A tyrosine near the C-terminus of the target, a DUF2240 domain-containing protein from unclassified Thermoplasmata, marks the binding site. It lies between a patch of aliphatic side chains and nearby glutamates. The binder is a helical minibinder of 90 residues.

Target (possibly one domain of the protein): MPSEAEIIIAFIFKRSGKVELSFSEMYLTLSMDLKWFTPDNAKKFINNALKQQLLFKKAEVLRPGFEINKINVPFGFNPAGKNLYKDEKKPTEISIFDEIVEKISRKNRIKKEDIYEKIKKIEQEKNINSDVATLLVFKEFGINLEKFYEKIEIK

Starting binder: SLKEMKARKAVADFFSELMKKKNYSEKEIEKLTNELLKKLEKLGYARGAALNMINVAAEEYKKNPKLSKKNAKILQKVLNKKIREYIASV

Folding the sequences together gives this model.
């Protein structure tokens, strides 16, 4: 089954009729033409797609990393309604989790970016809430979870 | 898909049951929750995904006035306990 990111990329390339798009063309299409993302979230989407090898960058242009013709874009597809790349956490809440990620990163000599990617991968693979996925990663690195359960509890 | 339709029906039936009485005990709500988890797992949903489906639905059903605040609070307590157990098991 194609991921939502694969569907988005297939849509953009099919719409353009091009085999390559510049970073600017893609981010402007996502943010300005389609209005699926804010400009910052569109850039984050493209960078994440590059990291996941859903896009390849060569000579300042981007190519799909998969066959776009095999992807059926659902009728009425609108990823902006899911807020997949929107930052919904308040700065204080983000700061708490970000502090622990920083601690894990420094202690284990792992890039923060790789820790966030691991969280997202677990969220997608297990189809769980992102906060639960974060706690699974924290557990993997030996963080005591007791004080964080209150922050993910449904109230 | 048929799997997704069956899962949505099972979740809807669970909340319909919770709305039949103002006062369920914690034991009763946990029993109903366990039965729902088994149904979702039979449909092919792993424990973590099944718990997430119930949590998402619970947020929507909080808006329904037929669901008593007491039962909703007890359900949240049961779900939080099961989420802790899930995290510990993985």

All structures and outcomes here come from prediction, not from lab measurement. Each mutant is made from the reference, the best design so far, and compared with it. Mutations are always in the binder.

## Mutant 1

For the R84->Y, V90->A mutant, predicted affinity falls. In the reference, R84 in helix 4 forms salt bridges with target E146 and E153 and lies against target Y149, while the terminal V90 touches target L136. The mutant has no reliable pose. Losing the charge, trimming the valine or both could be responsible.

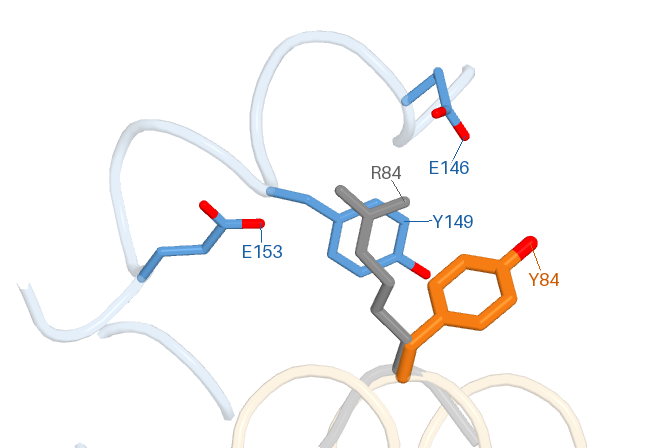
R84->Y overlaid on the earlier pose near target E146, Y149 and E153, with the old side chain gray, the new one orange and target residues blue. In every panel, a dashed line is a polar contact in that particular model; the discussion ignores those that don't recur across predictions.

## Mutant 2

With E59->G and N80->W, predicted binding deteriorates. Position 59 in helix 3 has no steady contact before or after. N80 in helix 4 rests on target E153, whereas tryptophan reaches Y149 and I154 and hydrogen-bonds to the Y149 backbone. Binder R84 loses its bridge to target E146, and glycine may also weaken helix 3.

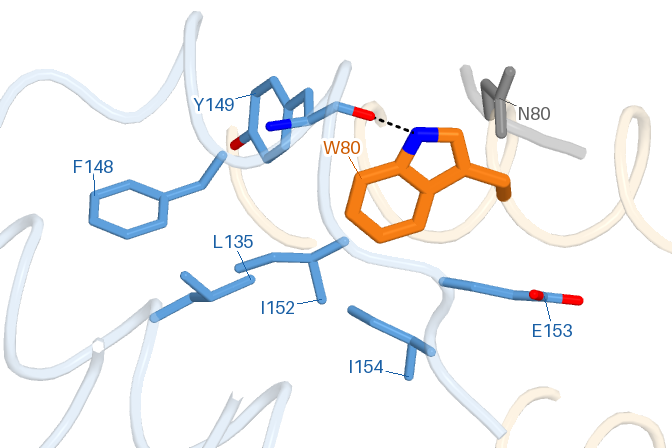
N80->W near target Y149, E153 and I154.

## Mutant 3

The predicted affinity conferred by E59->Q and R84->M trails that of the reference. No dependable pose emerges. Methionine is long like arginine but cannot pair with the target's glutamates. Since E59 has no steady contact to lose, position 84 is the likelier cause.

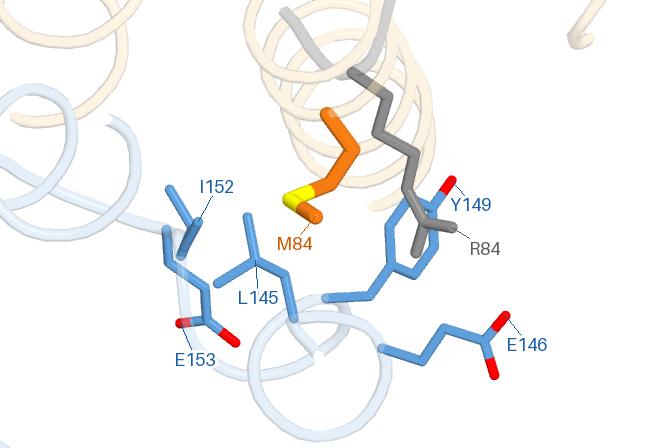
R84->M near target E146, Y149 and E153.

## Mutant 4

With G48->R and V90->M, the binder is predicted to hold the target far less firmly. G48 in helix 3 only grazes target K126, N127 and I128, and the mutant cannot be placed with confidence. Arginine may be too bulky there and repelled by K126, though methionine may also disturb the contact with target L136.

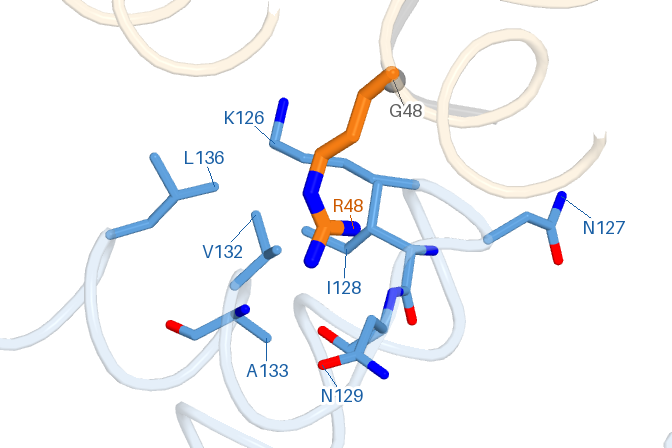
G48->R overlaid on the earlier pose near target K126, N127 and I128.

## Mutant 5

For Y86->F with A88->S, predicted affinity drops sharply. In helix 4 of the reference, Y86 leans on target V132 and the A88 backbone hydrogen-bonds to target K139. The mutant's pose is uncertain. The old contacts do not explain so large a loss, since phenylalanine keeps the ring and serine keeps the backbone.

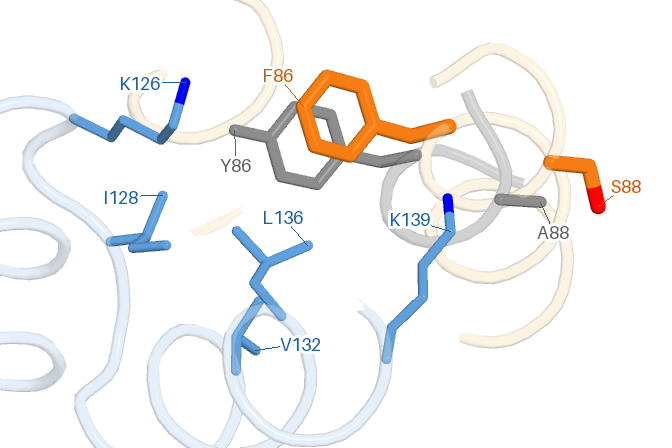
Y86->F and A88->S overlaid on the earlier pose near target V132 and K139.

## Mutant 6

After M5->E, predicted binding persists about unchanged. Neither side chain at this helix 1 position makes steady contact with the target. Binder R84 loses its bridge to target E146, which suggests that this particular pairing is dispensable. The mutation is not kept.

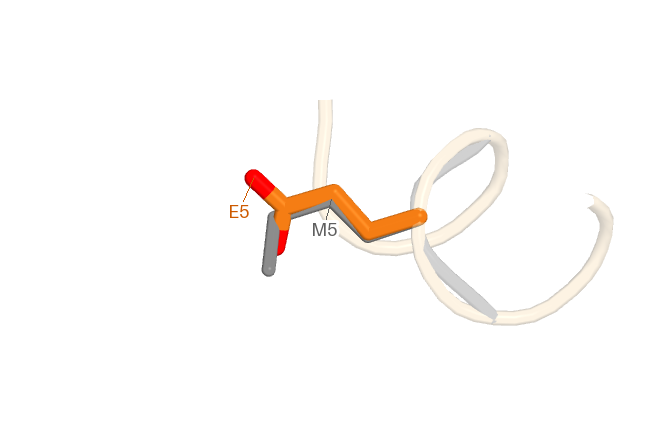
M5->E with the old binder overlaid on the new pose, and no target residue close enough to draw.

## Mutant 7

The affinity expected from E59->H and V90->K is below that of the reference. Histidine gains a contact with target K155, and lysine touches target L136 as valine does. The bridge from binder R84 to target E146 is again lost. A positive charge at position 90 may sit poorly near target K126 and K139, but its effect is not isolated.

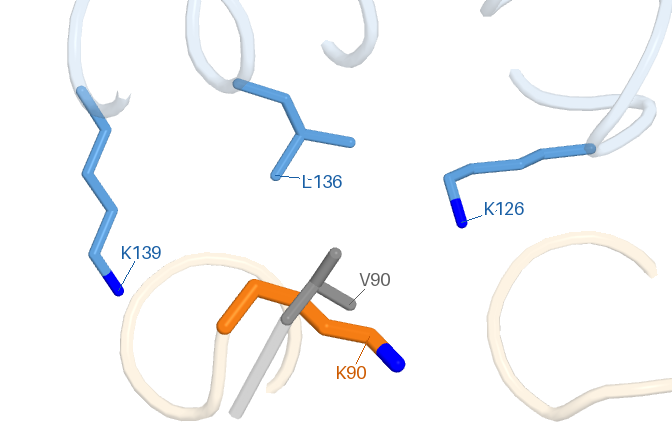
V90->K near target K126, L136 and K139.

## Mutant 8

With G48->A and Q76->K, the modelled hold on the target is much weaker. No reliable pose remains. Q76 in helix 4 hydrogen-bonds to the backbone of target K155, so the mutation brings one lysine close to another. Alternatively, even a methyl at position 48 may crowd the target around N127.

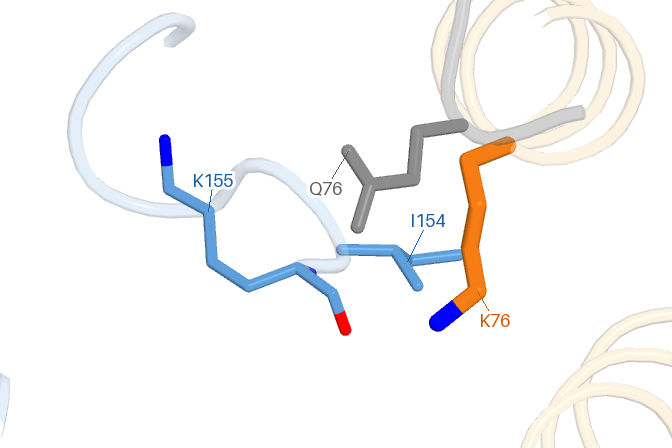
Q76->K near target I154 and K155.

## Mutant 9

For E59->N with I87->K, predicted affinity falls steeply. I87 in helix 4 nestles among target V132, L135, L136 and Y149, and its backbone hydrogen-bonds to K139. The mutant has no trustworthy pose. Burying a charge in this hydrophobic pocket is the probable cause, although position 59 changes too.

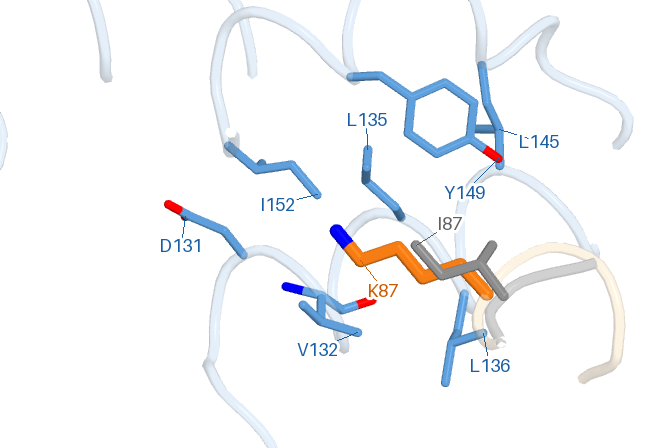
I87->K overlaid on the earlier pose near target V132, L135, L136 and Y149.

## Mutant 10

With R84->Q and A88->S, predicted binding worsens. Glutamine stays against target Y149 but gives up the salt bridges to E146 and E153. Serine preserves the backbone bond to target K139, and binder N55 picks up target K155. The missing charge is the likelier cost. Because serine is compatible with a pose here, suspicion in mutant 5 shifts toward Y86->F.

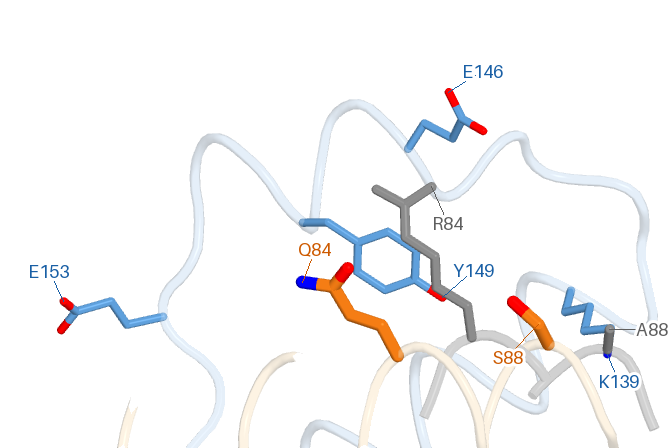
R84->Q and A88->S near target K139, E146, Y149 and E153.

## Mutant 11

The predicted affinity conferred by N52->Y and R84->Y lags far behind the reference. N52 in helix 3 hydrogen-bonds to the backbone of target N127 and touches I128. The mutant replaces both this small amide and the charged arginine with rings, and its placement becomes uncertain. Either mutation could contribute.

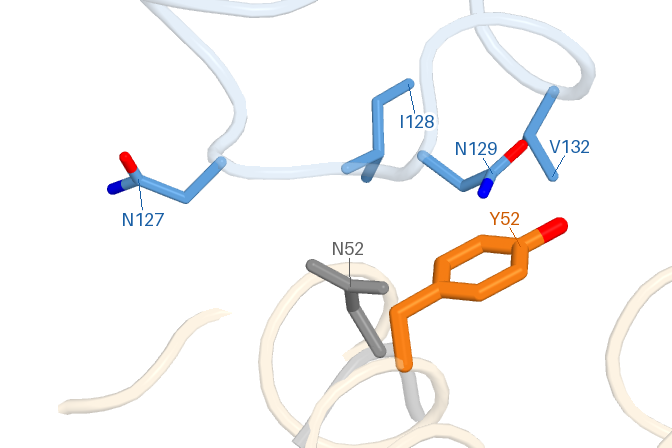
N52->Y overlaid on the earlier pose near target N127 and I128.

## Mutant 12

With Y86->W, the binder is expected to grip the target far less firmly. This mutation alone leaves no reliable pose. The indole may not fit where tyrosine meets target V132. As the smaller phenylalanine also fares badly in mutant 5, the position may need both tyrosine's size and its hydroxyl.

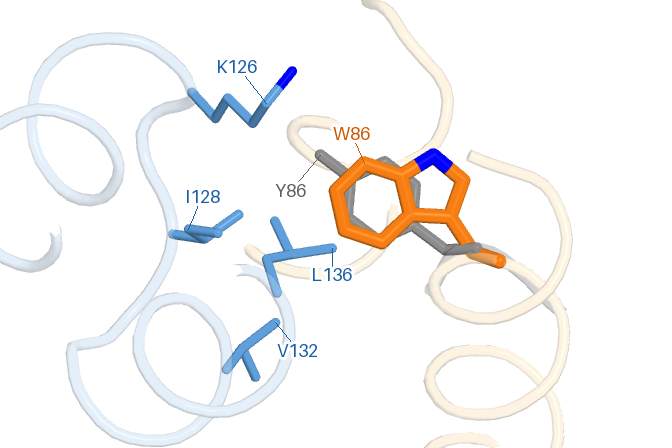
Y86->W near target I128, V132 and L136.

## Mutant 13

For the R8->S mutant, predicted affinity rises. R8 in helix 1 has no steady contact, whereas serine hydrogen-bonds to target S22 and touches E25. The binder's S1 backbone now bonds to target D33, and its E4 reaches target L28, despite lying near the like-charged D33. The shorter side chain apparently lets helix 1 settle against the target. This mutant becomes the reference.

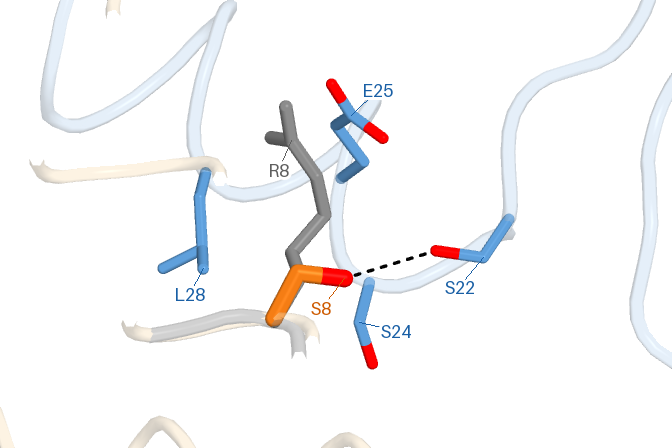
R8->S near target S22, E25 and L28, with the old binder overlaid on the new pose.

## Mutant 14

With S8->T and E59->Y, predicted binding deteriorates greatly. Threonine keeps the contact with target E25 but not the bond to S22. In the current reference E59 forms a salt bridge with target K43, which tyrosine trades for contact with K155. Binder S1 loses target D33, and binder A49 loses target M32. Crowding at position 8 and the lost bridge are both plausible causes.

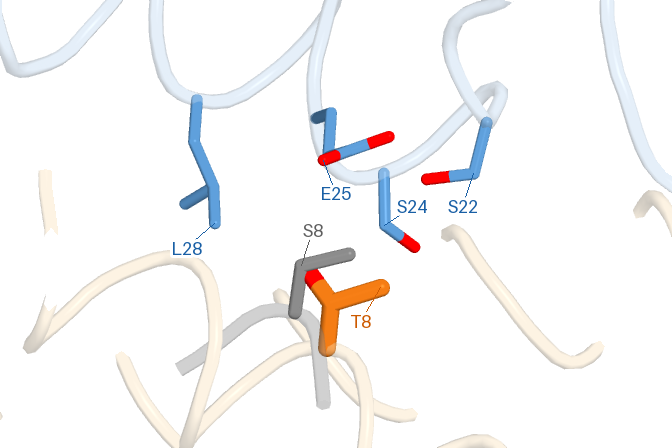
S8->T near target S22, S24 and E25.

## Mutant 15

The predicted affinity conferred by E4->N and A88->E exceeds that of the reference. Asparagine stays on target L28 and replaces the like-charge approach to D33 with a hydrogen bond. E88 keeps the backbone bond to target K139, whose charge may suit it, though it also nears target E146. The gain comes despite binder S1 losing target D33, and binder A49 and M53 losing target M32. Neither mutation can be credited alone, and both carry forward.

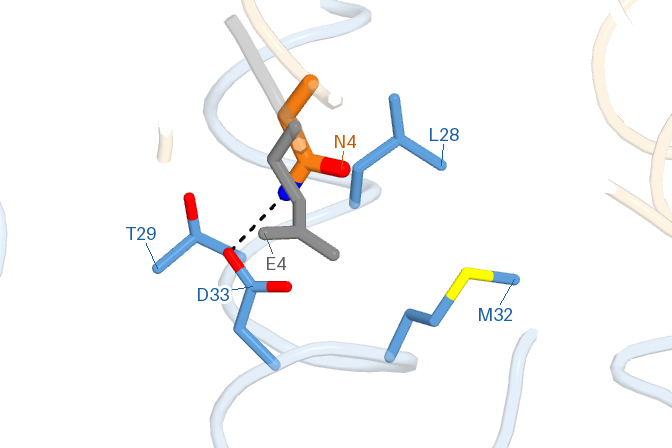
E4->N near target L28, M32 and D33.

## Mutant 16

With A49->V, the binder is predicted to hold the target less firmly. Alanine in helix 3 only brushes target M32, K126, N127 and I128, while valine packs against M32. The added contact does not explain the loss. A branched side chain may fit this spot, or the helix, less well.

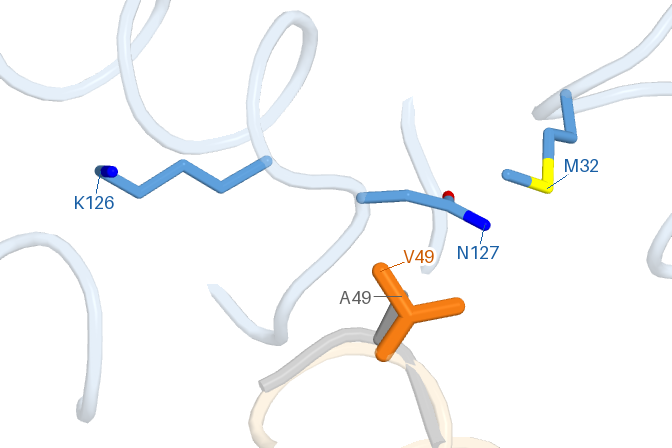
A49->V near target M32, K126 and N127.

## Mutant 17

For N52->Y on its own, predicted affinity declines. N52 now hydrogen-bonds to target Y27 as well as the N127 backbone. Tyrosine gives up both bonds, instead bonding to D40 and lying against Y27, P39, I128 and N129. Binder A49 and N80 also gain target N127 and I154, respectively. The asparagine's well-placed bonds seem to be worth more than the broader contact.

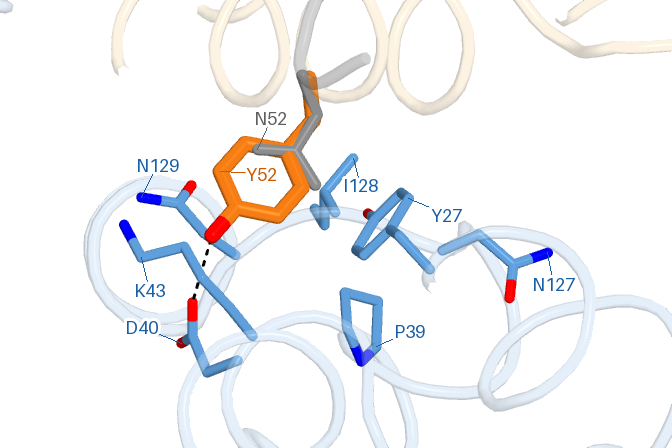
N52->Y near target Y27, D40, N127 and I128.

## Mutant 18

With N4->E and M53->V, predicted binding improves. M53 in helix 3 touches target L28, and valine contacts both L28 and M32. Position 4 returns to glutamate, again close to target D33. Binder S1 regains its bond to target D33, Y45 reaches target L28, and S8 trades its bond to target S22 for contact with S24. Binder V56 loses target F23. Better hydrophobic packing by valine is a plausible reason, though it is not tested alone. Both mutations are kept.

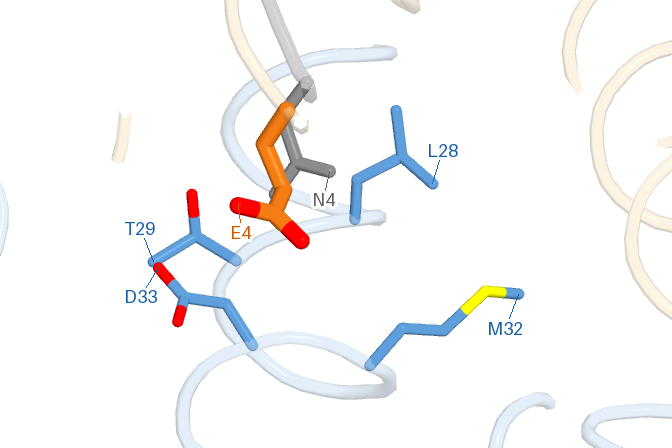
N4->E near target L28, M32 and D33.

## The resulting design

Mutant 18 is the best design overall. It differs from the start by R8->S, M53->V and A88->E, has a confidently modelled interface, and is predicted to bind far better.

Final binder: SLKEMKASKAVADFFSELMKKKNYSEKEIEKLTNELLKKLEKLGYARGAALNVINVAAEEYKKNPKLSKKNAKILQKVLNKKIREYIESV

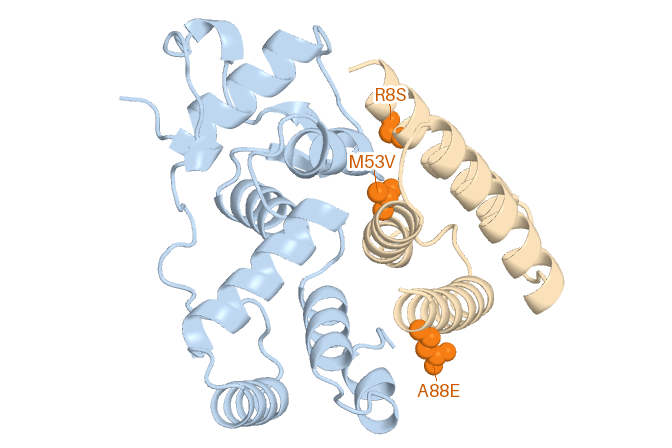
The final complex, with the target pale blue, the binder pale orange and side chains that differ from the start as orange spheres.

## What the target wants

On helix 4, the predictions favor hydrophobic I87 in the pocket formed by target V132, L135, L136 and Y149, with tyrosine at 86 and a positive R84 facing the target's glutamates. Position 88 bonds to target K139 through its backbone and accepts glutamate. V90 covers target L136, and polar Q76 and N80 line the target's C-terminal tail, although these are only ever changed alongside other positions.

Elsewhere, the predictions favor a small serine at 8, which appears to bring helix 1 into the interface, and asparagine at 52 for hydrogen bonds to target Y27 and N127. The best design also has compact, nonpolar V53 on target L28 and M32, and acidic E59 opposite target K43.

The predictions argue against tryptophan at 86, valine at 49 and tyrosine at 52. On the evidence of paired mutations, they also disfavor a charge at 87, a neutral residue at 84 and anything larger than glycine at 48. Extra contact from a bigger side chain is not in itself a sign of better predicted binding.